Engineer: What do we know about how this 63-residue minibinder sits on its target, the large ribosomal subunit protein bL25 from Clostridium?

Target: MEQLTLNKRINNAAHSARRKRREGKIPGVVYGKKLGSLMFEIGAMELDKELSITGEHGVVNFDLNGYNGTAIIKDIQKDPVTHKVMHIDLEEINRNGNIEAEVPIKFEGKEFLSTKGIVLQAQKNSVKVSCKPEDLPKSIEVDVSKAKIGSVYKLSDLEVGSEISIVDDLKTVFASVSIQQFEPGEDEEESQS

Starting design: DEYELLKSFYEFLKRNAKPEDRDLIDEIYYFLSVPGLLKSAIRHIEYMPTLHEYYQEFLKEIQ

The two are predicted to dock like this:
């Protein structure tokens, strides 16, 4: 609904980008088949607000100097120390066409596994899906509260609406359940190298 | 490696870019100056016809 206000950049010398970040502007690139590739800047506060609403893998609307479009957030680069956003990539999409996006998997009921002496091992924390932009979920929830020793969760086990297609191999294991190791009175043995 | 390839392309642009294309040099420099932007740089080159043409000429030179 709300649009990101992007301003086109002509010169992106590194010192200019660093100064602009200090002024609260984040550099980025938006690209697409018709759009080509355009460098832009956006207000850091505006971007942070949108990311808190949409997530770092969501769909956003944008206005780039009068050009209106819809994009998926492709990549975000953050400073490893401050965690501030350094750069953002947007890929323009067709509002009426399907998109491919990574959707986080949320495991519900994990806290009940430790009371049973078992633990969930997650192989994947997200899944690639294809759907229309308006049908893209923020996450896919999986209830693991009833999991048993040896349970294996494959992408085919994910419950998604008919409007959403899973792009990754459905036989892929994304989580499994094993015994929580407990060895009273036994010293750990060093693994041989 | 990818960084060294992109740096070589940057140097190619400095030698060969037409006056009207000089802004492209600064664009590639930006991608070199921020860690982790190599994939973004490749996408930028691929989606921008003028840069793509220079990149194809660059590849011929290093062959």
């Amino acid at each position: 609904m709300e649009q990101l206000t992007l301003n086109k950049r002509i010169n992106n010398a590194a010192h200019s980008a660093r100064r602009k970040r200090r002024e609260g502007k984040i550099p980025g690139v938006v690209y697409g088949k018709k759009l080509g590739s355009l460098m832009f800047e956006i207000g850091a506060m505006e971007l942070d607000k949108e990311l808190s609403i949409t997530g770092e893998h969501g769909v956003v609307n944008f206005d780039l100097n009068g050009y209106n479009g819809t994009a998926i957030i492709k990549d975000i680069q953050k400073d490893p120390v401050t965690h501030k956003v350094m750069h953002i990539d947007l890929e323009e999409i067709n509002r009426n066409g399907n998109i491919e996006a990574e959707v986080p998997i949320k495991f519900e009921g994990k806290e009940f596994l430790s009371t049973k002496g078992i633990v969930l091992q997650a192989q994947k924390n997200s899944v690639k899906v294809s759907c229309k932009p308006e049908d893209l979920p923020k996450s896919i929830e999986v209830d693991v509260s009833k999991a048993k020793i040896g349970s294996v969760y494959k992408l085919s086990d994910l419950e998604v609406g008919s409007e959403i297609s899973i792009v990754d191999d459905l036989k892929t294991v994304f989580a499994s359940v094993s015994i929580q190791q407990f060895e009273p009175g036994e010293d750990e043995e060093e693994s041989q190298s | 490696d990818e960084y060294e390839l992109l740096k070589s392309f940057y140097e190619f642009l400095k030698r060969n870019a037409k006056p009207e294309d000089r802004d492209l040099i600064d664009e590639i420099y930006y991608f070199l100056s921020v860690p982790g932007l190599l994939k973004s740089a490749i996408r930028h080159i691929e989606y921008m016809p003028t840069l793509h043409e220079y990149y194809q000429e660059f590849l011929k030179e290093i062959q």

Analyst: All structures and binding effects here come from prediction, not laboratory measurement. The binder lies mainly across the target's strands. In its helix 2, Y30 packs against target A17, P27, M39 and H87 and hydrogen-bonds to that histidine, while neighboring F31 meets target V29. The following loop reaches target Q77. In helix 3, R43 forms salt bridges with target D75 and D89, with S40, H44 and Y47 also making contact.

Engineer: Is there any binding benefit from Y30E/R43H?

Analyst: None; it is predicted to be a major liability. The candidate has no reliable bound pose. Losing the ring that lies against target P27 and M39, or the charge paired with target D75 and D89, could each explain that. The starting design remains the parent sequence.

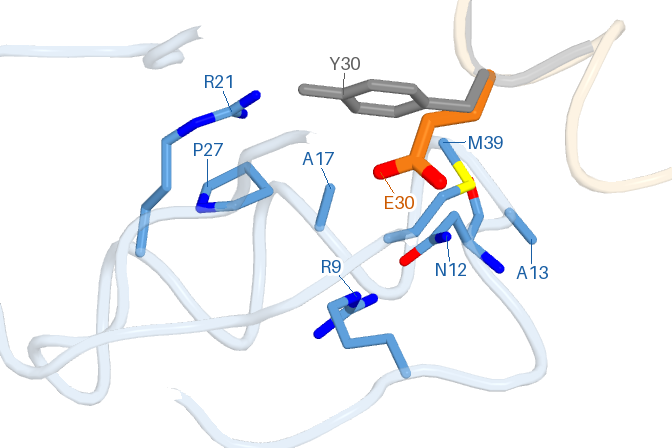
Y30E overlaid on the parent's pose near target A17, P27 and M39, with the old side chain gray, the new one orange and target residues blue. These views use one predicted model apiece and draw its polar contacts as dashes; some don't hold up in repeat predictions, and the text doesn't count them.

Engineer: After M48H, does the binder attach better than before?

Analyst: Yes, it is predicted to attach better, and this becomes the parent sequence. Either side chain at this loop position only grazes target S37. Elsewhere, binder S33 leaves target A14 and binder R43 loses its hydrogen bond to target Y31, so the contacts don't explain the gain.

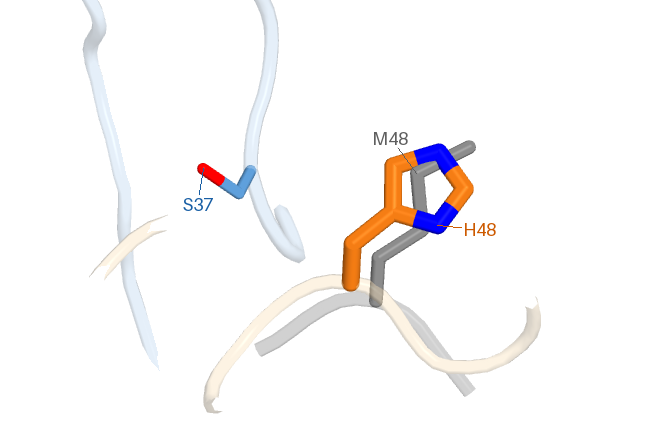
M48H beside target S37.

Engineer: Is binding gained or reduced with D26L/L37V/S40N?

Analyst: Greatly reduced, in the prediction. In helix 2, L26 extends its packing from target A13 to N11 and N12. In helix 3, N40 keeps the hydrogen bond to target D89 and adds one to D75. The loop's V37 keeps target H87 but loses Q77. Added contacts need not mean improvement, and no single substitution can be blamed.

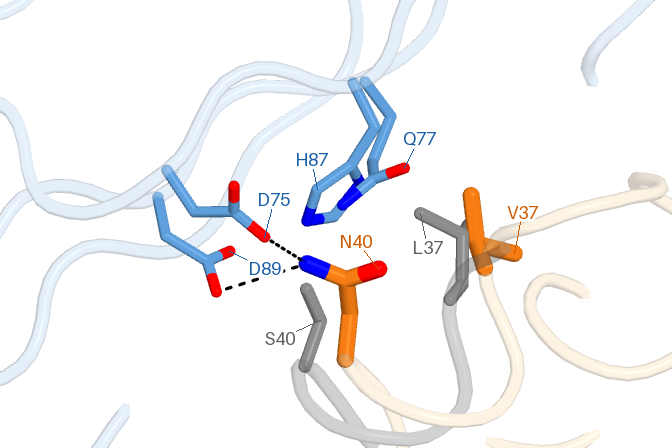
S40N and L37V with target D75, Q77, H87 and D89.

Engineer: Does D23E make this binder stickier?

Analyst: No, it is expected to be about equally sticky, so the parent sequence stays. This helix 2 aspartate only brushes target N11 and N12, and glutamate keeps the charge without finding a lasting partner.

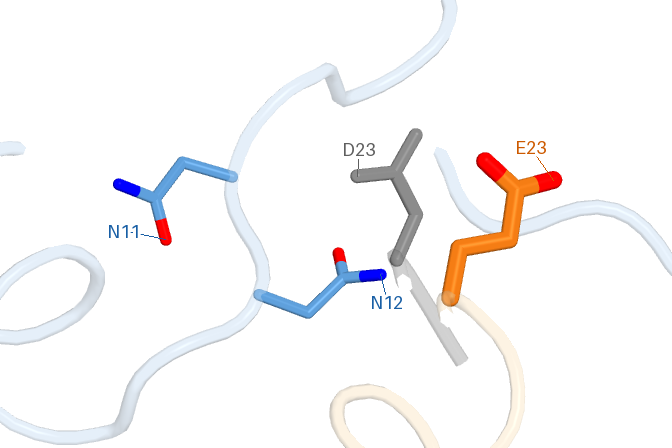
D23E near target N11 and N12.

Engineer: Does E27Q/F31Y compromise recognition of the target?

Analyst: Yes, predicted recognition suffers. In helix 2, Q27 keeps target M39 and adds N12, but the new tyrosine loses target V29, and binder Y30 loses its hydrogen bond to target H87. A hydroxyl may suit this nonpolar patch poorly, though the charge removed at 27 could also matter.

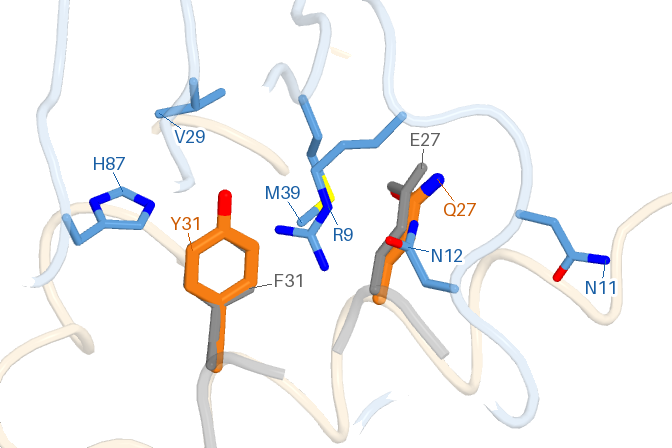
F31Y and E27Q with target N12, V29, M39 and H87.

Engineer: Is D23E/Y29E/L37A predicted to strengthen or weaken binding?

Analyst: Predicted to strengthen it, and all three substitutions enter the parent sequence. Binder E29 skims target A13 and A14, where the parent's tyrosine has no stable contact. Binder A37 keeps target Q77 and releases H87. Binder F31 trades target V29 for H87, while the loop's V34 and P35 settle against target Q77 and M86. Perhaps the smaller alanine lets the loop sit closer, but its effect isn't isolated.

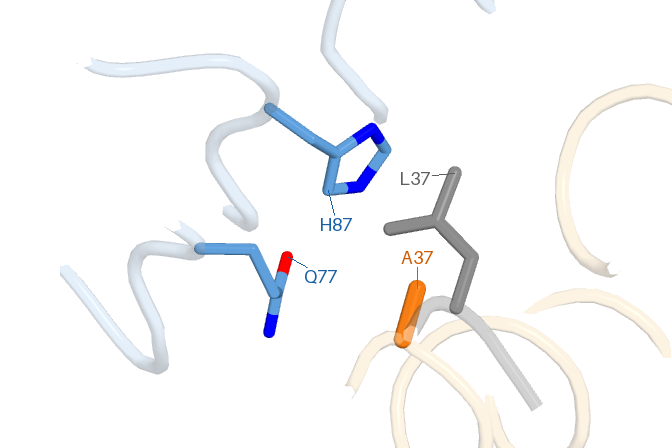
L37A with target Q77 and H87.

Engineer: Any binding benefit from H52N?

Analyst: No predicted benefit and no harm, so it isn't kept. Neither side chain at this helix 4 position engages the target consistently.

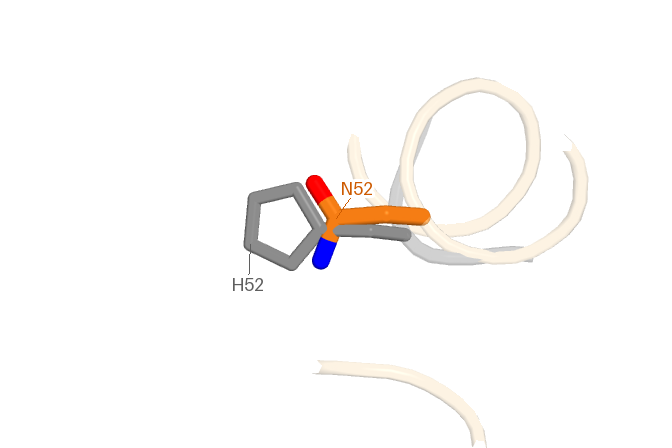
H52N, with no target residue close enough to draw.

Engineer: Does the binder attach better after E27N/A37R?

Analyst: No, it is modelled as attaching far less well. The shorter N27 keeps target M39 but loses the hydrogen bond and packing with N12. Binder R37 hydrogen-bonds to target Q77 yet brings positive charge near target R21, and the loop's V34 and P35 contacts disappear. Lost reach, repulsion and crowding are all plausible causes.

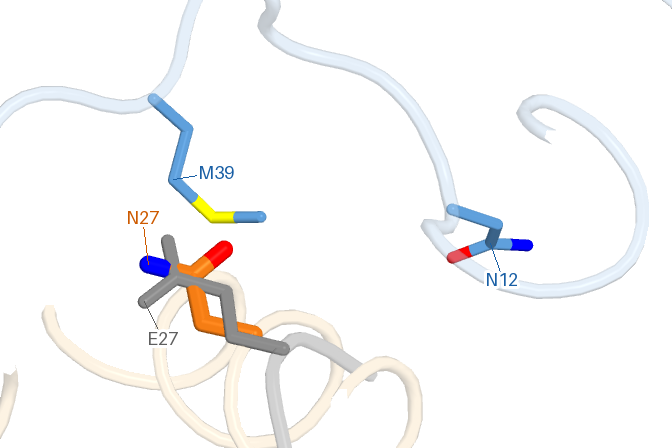
E27N with target N12 and M39.

Engineer: With D26H/Y30E/Y47N, is binding gained or reduced?

Analyst: Predicted binding is sharply reduced. Binder position 26 still meets target A13. Binder E30 exchanges the ring's broad packing and hydrogen bond for a salt bridge with target R9. In helix 3, N47 keeps target Y31 but loses G32, S37 and the hydrogen bond to E91. The new charge pair seems a poor replacement for the aromatic surfaces.

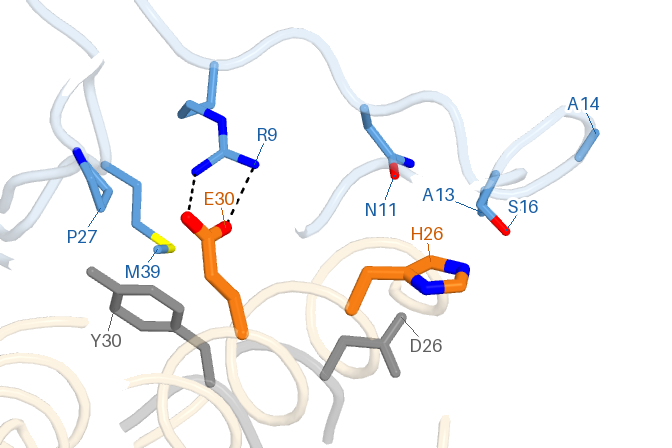
Y30E and D26H near target R9, A13, P27 and M39.

Engineer: Does S8A make the binder stickier?

Analyst: No, its computed stickiness is about the same, and the parent sequence stands. This helix 1 position makes no lasting target contact as serine or alanine.

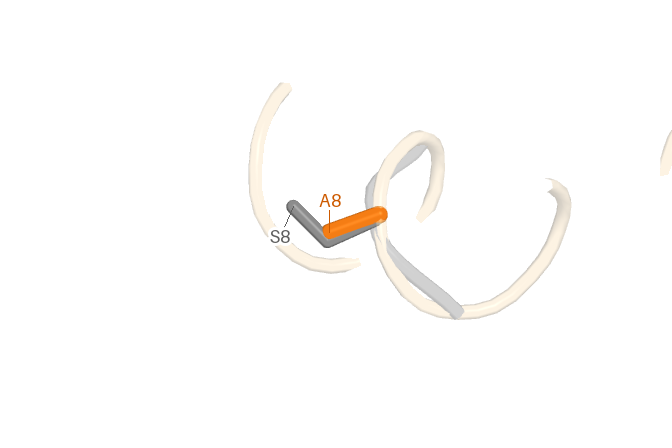
S8A, with no target residue within drawing range.

Engineer: Does F31A compromise recognition?

Analyst: Yes, severely, according to the prediction. The parent's phenylalanine rests against target M39 and H87, and with alanine no dependable pose emerges. As the only substitution, it suggests that the ring fills a nonpolar space a methyl group cannot.

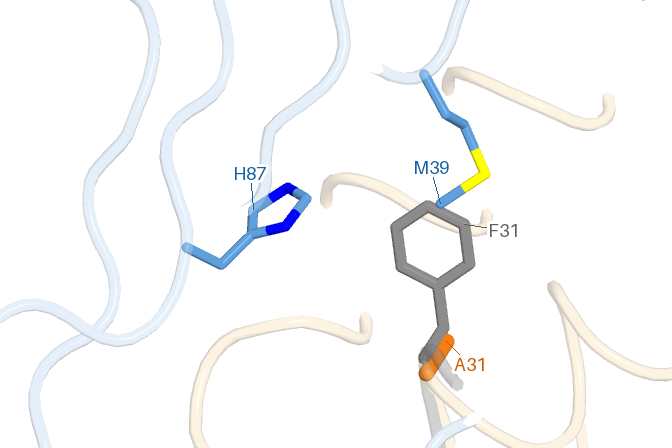
F31A overlaid on the parent's pose beside target M39 and H87.

Engineer: Should we expect E27T/R43E to strengthen or weaken binding?

Analyst: It is predicted to weaken it greatly, leaving the binder's placement uncertain. Glutamate at 43 would face target D75 and D89, probably turning attraction into repulsion. Threonine at 27 may also be too short to keep the hydrogen bond with target N12.

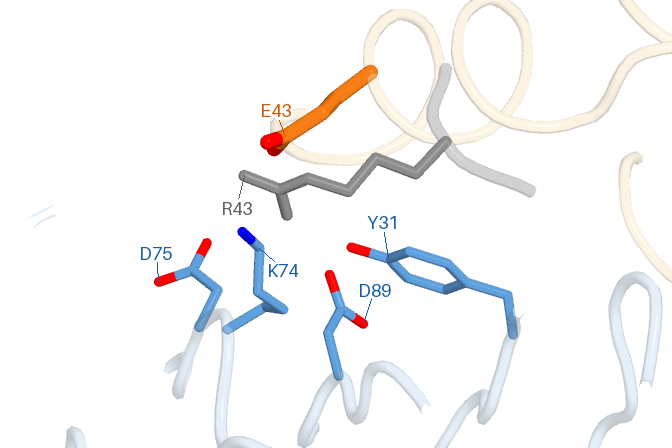
R43E with target Y31, K74, D75 and D89.

Engineer: Does Y30Q/R43F bring any binding benefit?

Analyst: None. It is a serious predicted liability, again without a trustworthy pose. Glutamine lacks tyrosine's flat surface for packing against target P27 and M39, and phenylalanine cannot form salt bridges with the target's aspartates. Either loss could be responsible.

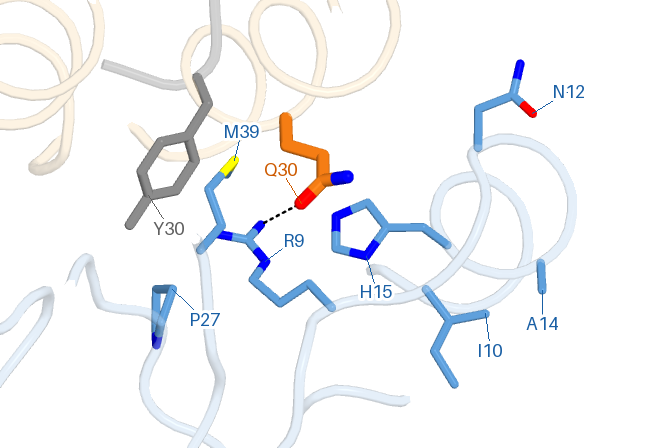
Y30Q near target R9, N12, P27 and M39.

Engineer: After L38S/I42L, does the binder attach better?

Analyst: Yes, predicted attachment improves, and both substitutions join the parent sequence. Neither helix 3 position holds a target contact before or after, though binder R43 gains packing against target K74. A shift in how the helix sits is possible, but the contacts offer little explanation.

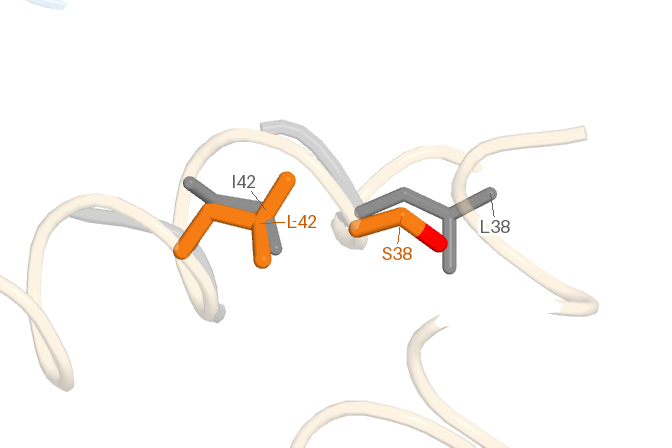
L38S and I42L, with no target residue near enough to show.

Engineer: Is binding gained or reduced with V34Y?

Analyst: Reduced, by a large predicted margin. The tyrosine hydrogen-bonds to target H87 but gives up valine's packing against target Q77. Although binder G36 gains a backbone hydrogen bond to that glutamine, binder P35, A37 and R43 lose packing with target M86, Q77 and K74, respectively. The large ring probably displaces the loop.

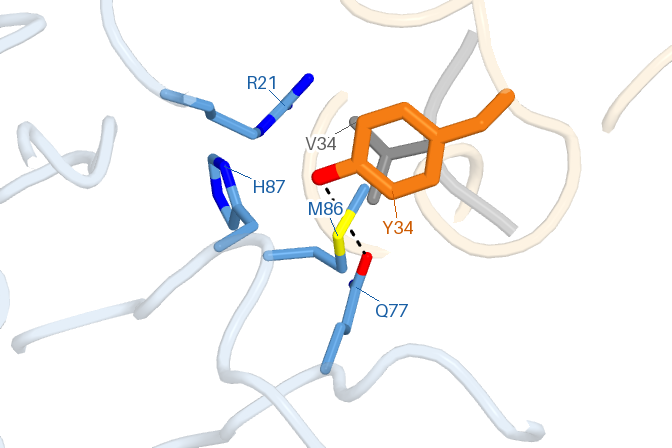
V34Y with target R21, Q77, M86 and H87.

Engineer: Does E29Y/A37L/H48F make the binder stickier?

Analyst: No, it is predicted to be far less sticky. Binder Y29 packs against target A14 in place of glutamate's hydrogen bond to its backbone, and binder position 48 still only grazes target S37. Binder L37 regains target H87 as binder F31 loses it, and the loop's V34 and P35 contacts vanish despite gains along helix 3. That fits crowding at 37, without proving it.

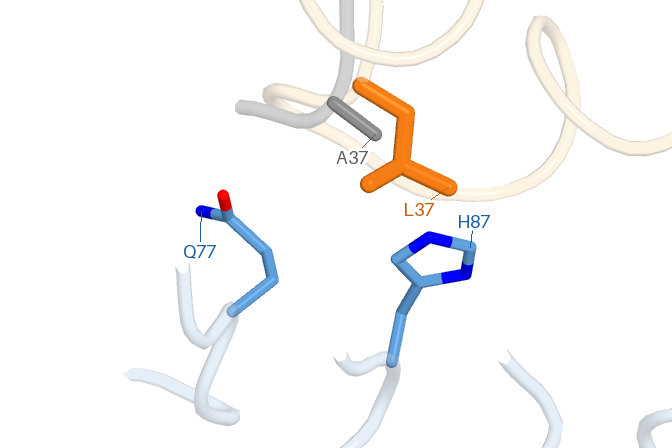
A37L with target Q77 and H87.

Engineer: Is A37Y predicted to strengthen or weaken binding?

Analyst: Predicted to weaken it substantially. The tyrosine keeps target Q77, adds packing against M86 and H87, and hydrogen-bonds to target R21 and the M86 backbone. However, binder D26, F31 and V34 lose target A13, H87 and Q77, respectively. This lone substitution suggests that bulk at 37 makes contacts at the expense of the surrounding fit.

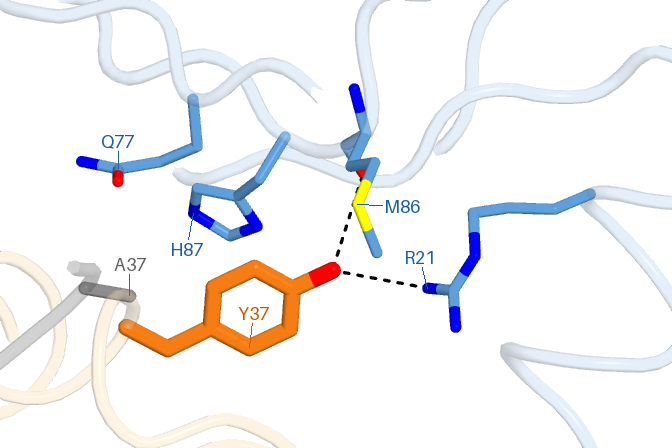
A37Y with target R21, Q77, M86 and H87.

Engineer: Does F31V compromise recognition?

Analyst: Yes, modelled recognition is badly compromised. In this parent sequence the ring spans target V29, M39 and H87, while valine yields no convincing pose. Taken with alanine, this implies that the position needs size and shape as well as hydrophobicity.

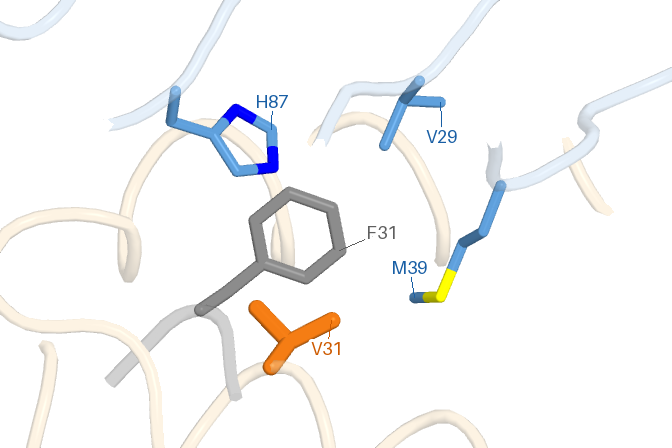
F31V with target V29, M39 and H87.

Engineer: Which design is best overall?

Analyst: The one carrying D23E/Y29E/L37A/L38S/I42L/M48H. It is predicted to bind far better than the start, with a confidently modelled interface.

Final design: DEYELLKSFYEFLKRNAKPEDRELIDEIEYFLSVPGASKSALRHIEYHPTLHEYYQEFLKEIQ

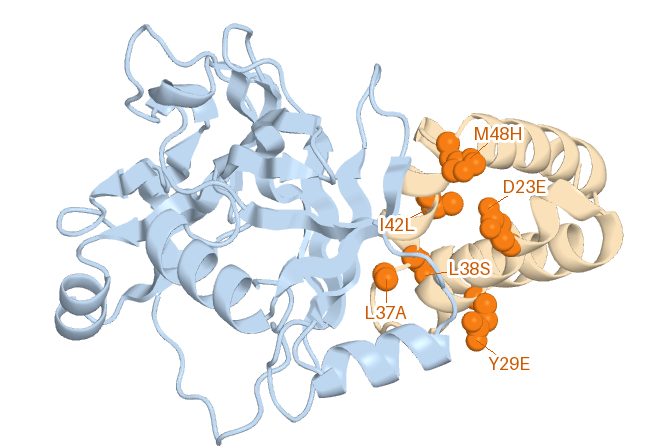
The final complex, with the target pale blue, the binder pale orange and side chains that differ from the start as orange spheres.

Engineer: What does this target want from a binder?

Analyst: The predictions favor an aromatic pair on helix 2, with Y30 against target A17, P27, M39 and H87, and F31 against target V29, M39 and H87. They also favor positive R43 facing target D75 and D89. Single substitutions support F31, whereas the case for Y30 and R43 rests on combined ones.

Around that core, the favored design has hydrogen bonds from binder E27, E29, S40, H44 and Y47 to target N12, the A14 backbone, D89, S37 and E91, respectively, though their individual worth is unresolved. In the loop, compact V34 and A37 are favored against target Q77, with binder P35 on target M86.

The predictions argue against shrinking the aromatic pair, removing or reversing the charge at 43, and placing bulky side chains at 34 or 37, even when these offer new hydrogen bonds.